# Mutating a minibinder against ferric uptake regulation protein

The target was the ferric uptake regulation protein from Ignavibacteriota.

Target sequence: MSKLQLNTAALSPTAPIPPISGQTLTRTLLLFIFRPIPNSHHPLDNSAAKDILVEYLKQKKLRPTKERFLLLNEIMRTNGHFDADRLFATVNARGSNVSRATVYNTLDLLVDCGLVSRYRFGENHSRFEKAFGRPRHDHLICLECGDIIEFVNQKLEKIQEEVCSEQKFKPHNSTLQIFGVCAKCQSKKKHQ

Starting binder: MSYMERMMEHKREMMRRMDAIQVREQMDRLMEELRERDRQGRGNVRYQVQRIRNGDGITLIVTIRFSNDDDDNDDNYEMIFVSFFRLQ

Folding the sequences together gives this model.
């Protein structure tokens, strides 16, 4: 009986950062941000993401162009997954003059610094979503096509809270990922 | 040494050290200090760890929220460490 591994020891602040699949990890950069927040603060917000980008660019000796921050701001306003063409169209429809090359290069940068996550779907498509400060959500992941279905279920969240309370456990973070086969892929197999 | 001075010292030590073992040891010391403060009931310390896989690397984001002087009515502070790791 296999147990689905949803959280690893690497997510604990006190755990070592283990190698992935026996590979060695080398730290290439450390950023430090310290800031005051209001007592009624929400979860991590867009201003923290901006501060991370500022410090990353400084440490990498990269130019803090206004196009990079304009794209970051647009991404932080976006919910769900998007591709580069959608981001390009959205930014330019708002009157910006940002080249397609700038969009791709900035997305690569934001992925490298951890503010954006990249997911591959099919041979020639990448999907993106903001990674930093994203409200908790869970994923259904199709093992056949790679489709990612985001969901939030309040009953599931309450069950997780009840389990933690019953064990007097202080949760810091949680992520549920369910791997399976989506309806499209199930239909496709029936007709093949 | 005030709590803020202690936190800034941890930052300085982490900024000096690029050795993964030394950074881990310094992070463990920081986390133990935060746990000790929590055990003594001094301020509210909450932390969140986010691990983001980006191709050939991992970004670890540790966010720590705490009150500066153990007064629950004081302003809250946020400390964010972003560590970038690359697979060898």
């Amino acid at each position: 009986m296999s147990k689905l591994q949803l959280n690893t020891a690497a997510l604990s602040p006190t755990a070592p950062i283990p190698p992935i699949s026996g590979q060695t990890l080398t730290r290439t950069l450390l950023l430090f941000i310290f800031r005051p927040i209001p007592n009624s603060h929400h979860p991590l917000d867009n201003s923290a993401a901006k501060d991370i980008l500022v410090e990353y660019l400084k440490q990498k000796k990269l130019r803090p162009t206004k196009e990079r921050f304009l794209l970051l701001n647009e991404i932080m306003r976006t919910n769900g997954h998007f591709d580069a063409d959608r981001l390009f169209a959205t930014v330019n429809a708002r009157g910006s003059n940002v080249s397609r090359a700038t969009v791709y290069n900035t997305l690569d940068l934001l992925v490298d610094c951890g503010l954006v996550s990249r997911y591959r779907f099919g041979e020639n498509h990448s999907r993106f979503e903001k990674a930093f400060g994203r409200p908790r959500h869970d994923h259904l992941i199709c093992l056949e096509c790679g489709d990612i279905i985001e969901f939030v279920n309040q009953k599931l969240e309450k069950i997780q809270e009840e389990v933690c309370s019953e064990q007097k456990f202080k949760p810091h973070n949680s992520t549920l990922q369910i791997f399976g086969v989506c309806a499209k892929c199930q239909s496709k197999k029936k007709h093949q | 040494m005030s709590y803020m001075e202690r936190m800034m010292e941890h930052k300085r030590e982490m900024m000096r050290r690029m050795d993964a073992i030394q950074v881990r040891e310094q992070m463990d010391r920081l986390m133990e200090e935060l746990r000790e403060r929590d055990r003594q009931g001094r301020g509210n310390v909450r932390y969140q760890v986010q691990r983001i896989r980006n191709g050939d690397g991992i970004t670890l984001i540790v966010t720590i929220r705490f009150s500066n002087d153990d007064d629950d009515n004081d302003d809250n502070y946020e400390m964010i460490f972003v560590s970038f790791f690359r697979l060898q």

All structures and outcomes here were computed, not measured at the bench.

## Asp28Phe, Arg53Asn, Asn54Asp

With phenylalanine in place of Asp28, asparagine in place of Arg53 and aspartate in place of Asn54, the predicted interface was likely worse than the starting binder's. Neither design docked convincingly, so contacts could not explain these changes to the second helix and first strand.

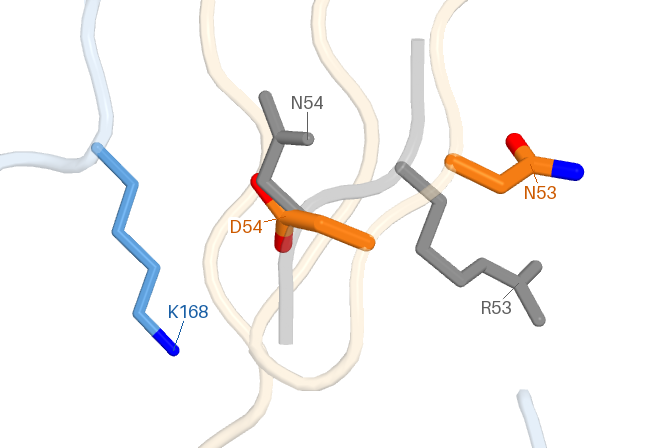
Asn54Asp and Arg53Asn near target Lys168, with the old binder superposed on the new pose, old side chains gray, new ones orange and target residues blue. Each close-up shows one of several predicted models, with close polar atoms joined by dashes; the text goes by what most predictions agree on, which may be fewer bonds.

## Gly57Arg

With arginine in place of Gly57, predicted affinity was far higher, and this became the best design so far. The binder now adopted a credible pose, although the second-strand arginine only grazed target Asp112. Charge attraction may have helped, as may replacing a flexible glycine within a strand.

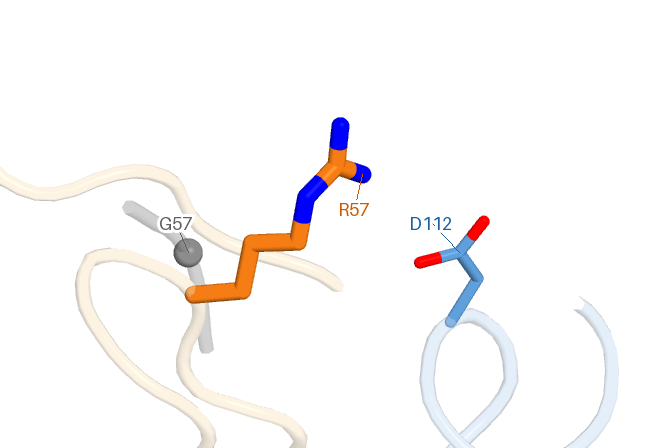
Gly57Arg beside target Asp112.

## Ile61Ala, Asp74Tyr, Tyr77Val

Given alanine in place of Ile61, tyrosine in place of Asp74 and valine in place of Tyr77, the binder was expected to bind far less strongly. Second-strand Ile61 had rested against target Phe132, and third-strand Tyr77 against target Phe34 and Pro36; loop residue Asp74 had no regular partner. The pose became uncertain, plausibly because two hydrophobic side chains shrank together.

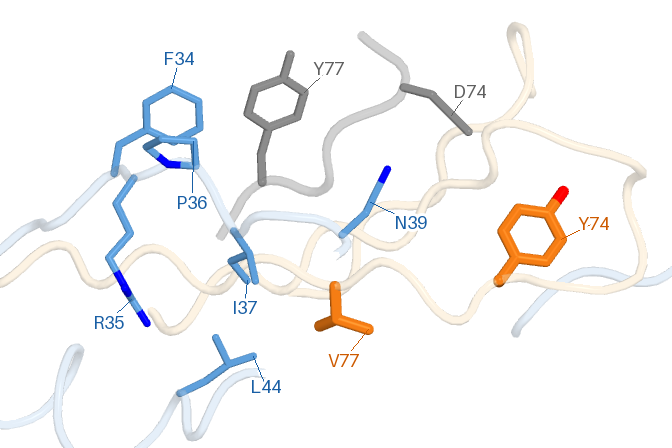
Tyr77Val and Asp74Tyr, superposed on the earlier pose, near target Phe34, Pro36 and Asn39.

## Val23Thr, Arg24Met, Phe85Ile

The computed interface was likely better with threonine in place of Val23, methionine in place of Arg24 and isoleucine in place of Phe85, and all three were kept. The pose shifted. Second-helix residue 24 moved from target Thr14 to Leu25, a natural partner for methionine, while loop residue Thr23 made only glancing contacts. Third-strand Ile85 retained target Leu25 and Arg27 but gave up Ile17 and Thr26.

In the binder's first helix, Met15 and Met18 reached target Leu30, and Asp19 formed a salt bridge with target Arg27. Binder Met27 and Phe66 left target Phe32 and Phe34, respectively. No single mutation could take the credit.

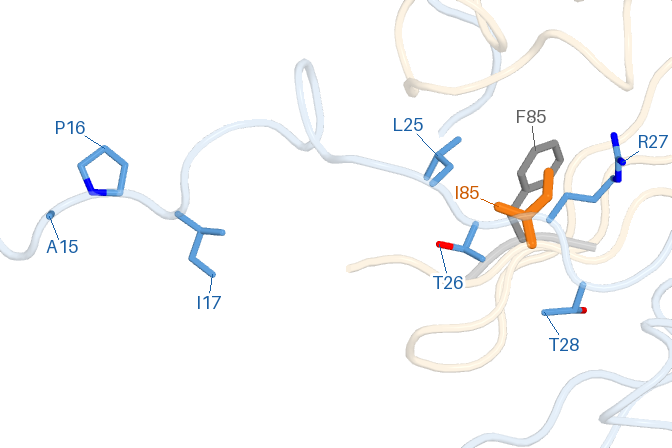
Phe85Ile near target Ile17, Leu25, Thr26 and Arg27.

## Glu32His, Gln48Asn, Thr63Ile

Predicted affinity rose with histidine in place of Glu32, asparagine in place of Gln48 and isoleucine in place of Thr63, making this the best design so far. Two previously idle strand positions engaged: Asn48 met target Pro43, and Ile63 settled against target Leu44 and Phe132. Binder Ile52 and Ile80 also gained target Gly114 and Ala48, respectively. The added packing presumably outweighed losing second-helix Glu32's salt bridge to target Lys170 and binder Glu78's packing against target Arg35.

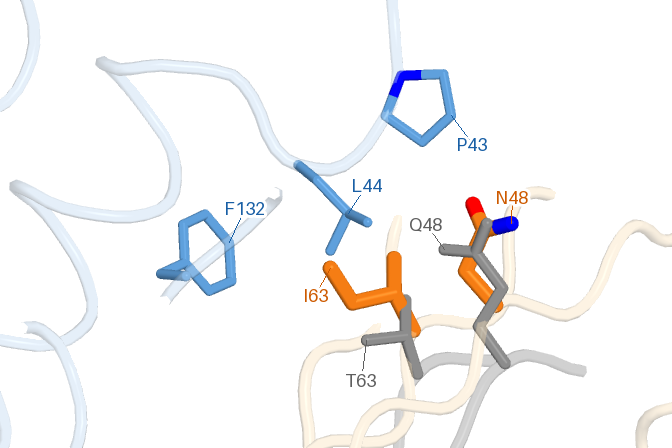
Thr63Ile and Gln48Asn beside target Pro43, Leu44 and Phe132.

## Asp19Glu, Val82Ile, Phe84Pro

A mutant with glutamate in place of Asp19, isoleucine in place of Val82 and proline in place of Phe84 was predicted to bind much less strongly. Glu19 lacked the salt bridge to target Arg27, while third-strand Ile82 preserved valine's contacts. Pro84 lost packing against target Leu31, Tyr56 and Cys113, plus a backbone hydrogen bond with Leu29. Proline, having no amide hydrogen for strand pairing, was the likeliest culprit.

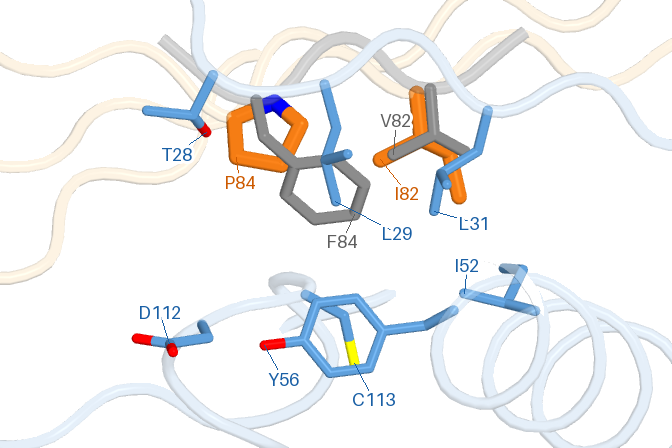
Phe84Pro and Val82Ile among target Leu29, Leu31, Ile52, Tyr56 and Cys113.

## Asp19Gln, Phe84His, Ile85Phe

With glutamine in place of Asp19, histidine in place of Phe84 and phenylalanine in place of Ile85, the modelled interface roughly equalled that of the best design so far, which stood. Unlike proline, His84 kept the backbone pairing and the packing against target Tyr56 and Cys113, though it too lost Leu31. Phe85 added target Thr26 and Arg27, perhaps offsetting that loss and the missing salt bridge from binder position 19.

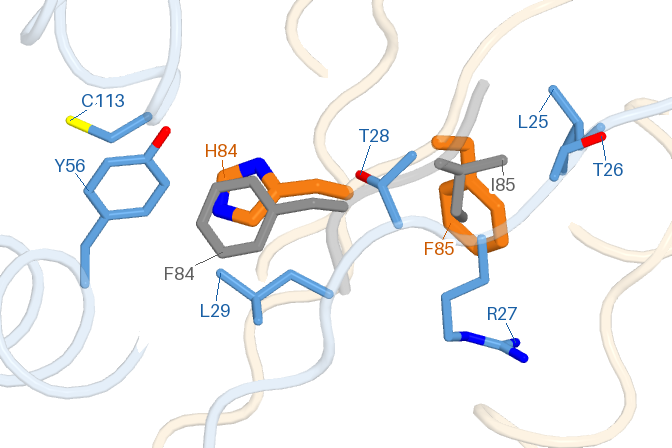
Phe84His and Ile85Phe near target Leu25, Arg27, Leu29, Tyr56 and Cys113.

## Arg57Lys, Glu78Asp, Leu87Tyr

Computed affinity stayed about the same with lysine in place of Arg57, aspartate in place of Glu78 and tyrosine in place of Leu87, and none was kept. Binder positions 57 and 78 by now formed salt bridges with target Asp112 and Arg35, respectively, and both survived these charge-preserving swaps. Tyr87, ending the third strand, retained target Leu25 and added Gln23.

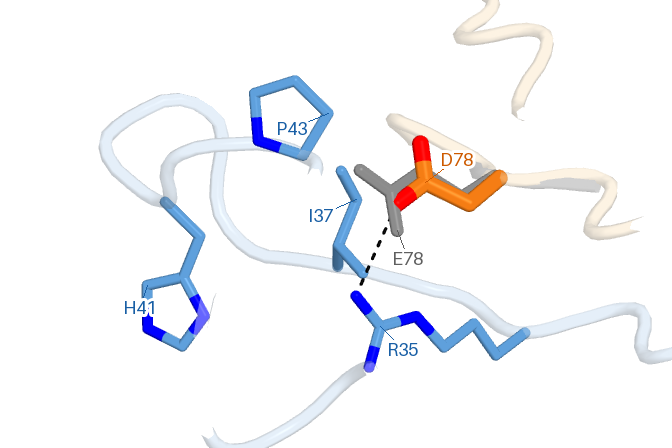
Glu78Asp beside target Arg35 and Ile37.

## Asp28Glu, Thr59Ile, Asn76Asp

Given glutamate in place of Asp28, isoleucine in place of Thr59 and aspartate in place of Asn76, the binder was expected to bind far more weakly. Glu28 lost a hydrogen bond to target His172, and third-strand Asp76 lost one to target Asn39. Second-strand Ile59 merely brushed target Gly114, where threonine had packed. Binder Asn54 also lost hydrogen bonds to the backbone of target Val116 and Arg118, suggesting a cumulative cost in polar contacts.

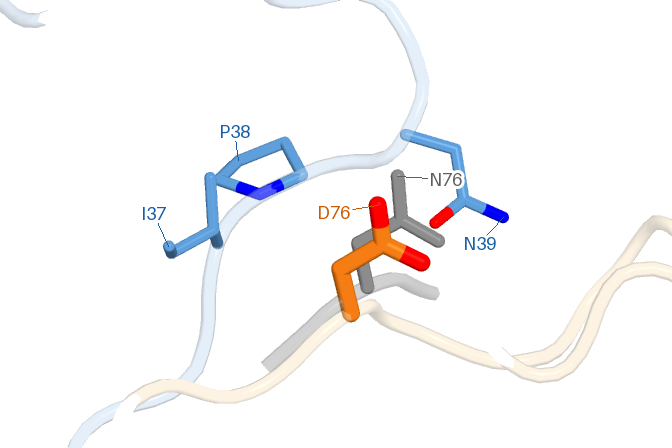
Asn76Asp beside target Ile37, Pro38 and Asn39.

## Asp19Gln

With only glutamine in place of Asp19, the predicted interface was likely no better or worse, and aspartate stayed. Gln19 traded the salt bridge for packing against target Arg27 and Leu30, so the charge appeared dispensable.

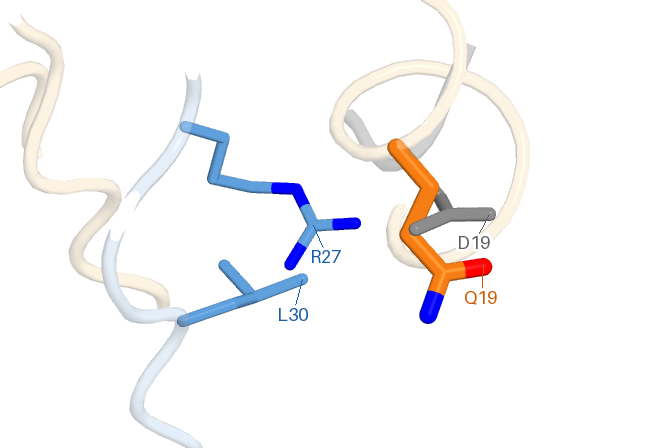
Asp19Gln beside target Arg27 and Leu30.

## His32Glu

With glutamate back in place of His32, predicted affinity was essentially unchanged, and histidine stayed. Neither residue held a lasting target contact in this pose, suggesting that the earlier gain came from binder Asn48, Ile63 or both.

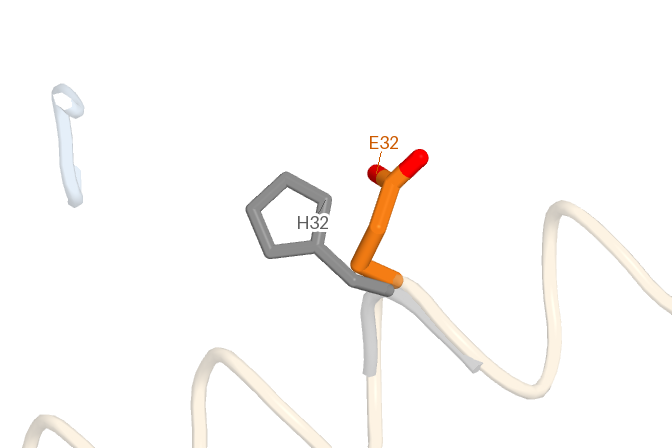
His32Glu, with no target residue close enough to draw.

## Lys11Leu, Arg51Tyr, Glu78Lys

A mutant carrying leucine in place of Lys11, tyrosine in place of Arg51 and lysine in place of Glu78 was predicted to bind far less strongly. It no longer docked reliably. First-helix Lys11 had lain against target Phe32, and first-strand Arg51 had hydrogen-bonded to the backbone of target His172. Reversing the charge opposite target Arg35 probably hurt, although that mutation was never isolated.

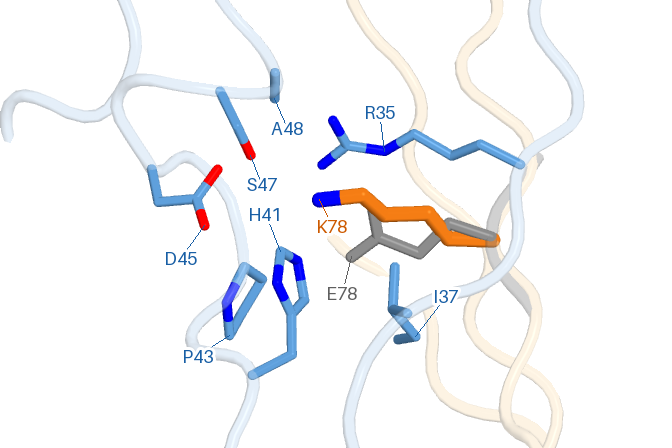
Glu78Lys, superposed on the earlier pose, near target Arg35 and Ile37.

## Ile80Asp, Ser83Tyr, Gln88Tyr

The computed interface was likely far worse with aspartate in place of Ile80, tyrosine in place of Ser83 and tyrosine in place of Gln88. No trustworthy pose remained. Third-strand Ile80 had nestled among target Ile33, Ala48 and Ile52, where burying a carboxylate would presumably be costly. Ser83 had only skimmed the target, and terminal Gln88 had hydrogen-bonded to target Gln23 and Thr24; bulky tyrosines may have fitted poorly at either.

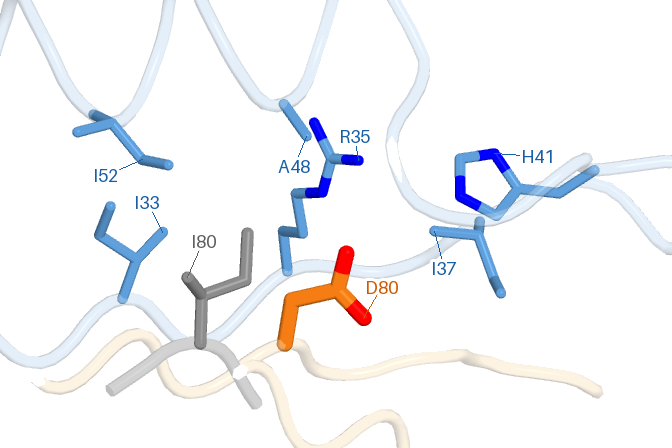
Ile80Asp, superposed on the earlier pose, near target Ile33, Ala48 and Ile52.

## Asn54Tyr, Phe81Leu, Arg86Tyr

Modelled affinity fell sharply with tyrosine in place of Asn54, leucine in place of Phe81 and tyrosine in place of Arg86. Asn54's compact amide had hydrogen-bonded to the backbone of target Val111, Val116 and Arg118; tyrosine offered packing and a bond to Arg118 instead. In the third strand, Leu81 still touched target Phe32 and Tyr86 still paired with target Thr26, so suspicion fell mainly on position 54.

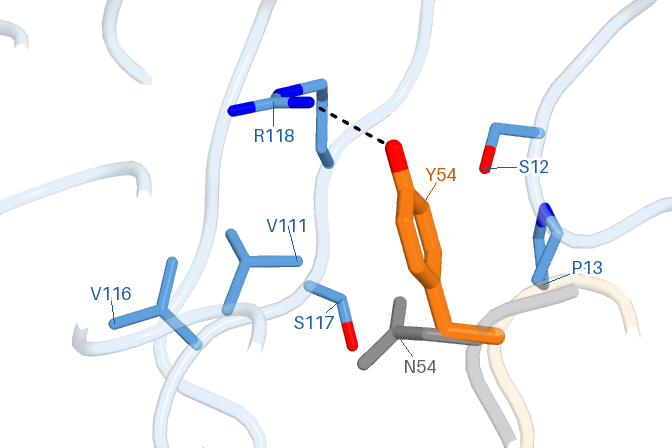
Asn54Tyr near target Val111, Val116 and Arg118.

## Glu25Ile, Tyr77Glu, Ile85Arg

Given isoleucine in place of Glu25, glutamate in place of Tyr77 and arginine in place of Ile85, the binder was expected to bind much more weakly. Its placement became uncertain. Second-helix Glu25 had no consistent partner, so the likelier cause was putting charges where Tyr77 had covered target Phe34 and Pro36, and Ile85 target Leu25.

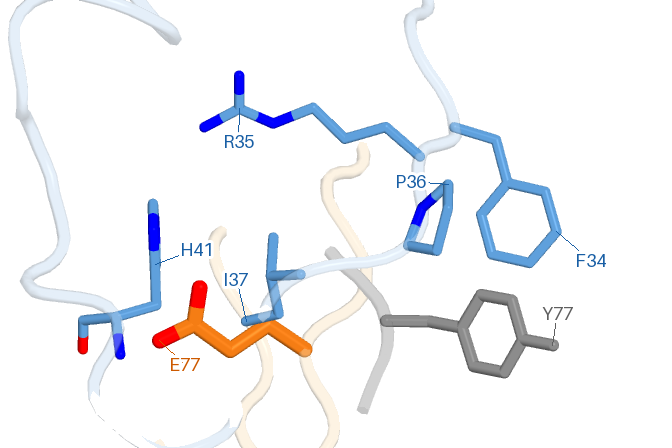
Tyr77Glu, superposed on the earlier pose, near target Phe34, Arg35 and Pro36.

## The final design and what the predictions favored

The best design overall carried Thr23, Met24, His32, Asn48, Arg57, Ile63 and Ile85, and its confidently predicted interface ranked far above the start.

Final binder: MSYMERMMEHKREMMRRMDAIQTMEQMDRLMHELRERDRQGRGNVRYNVQRIRNGDRITLIVIIRFSNDDDDNDDNYEMIFVSFIRLQ

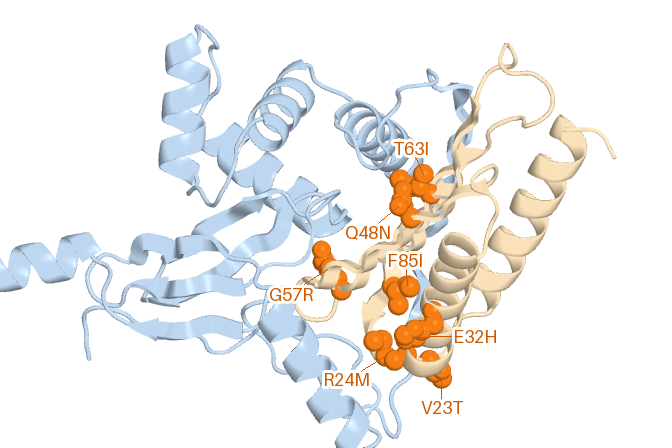
The final complex, with the target pale blue, the binder pale orange and side chains differing from the start as orange spheres.

The predictions favored a binder whose residues 76 to 88 paired, backbone to backbone, along target Thr24 to Ile37. That stretch was best served by an aromatic residue at 77, an acid at 78, aliphatic side chains at 80 and 82, phenylalanine or histidine at 84, and a hydrophobe at 85.

Around it, they favored hydrophobes at binder 61 and 63 against target Phe132, methionine at binder 24 against target Leu25, and a positive charge at binder 57 facing target Asp112. Small polar side chains appeared to suit binder 28, 54, 59 and 76, whereas 19 and 32 tolerated substitution.

Most of these preferences were inferred from combined mutations. On that evidence, the things to avoid were proline in the pairing strand, charged or smaller side chains at the main hydrophobic contacts, a positive charge opposite target Arg35, and a bulky ring at binder position 54.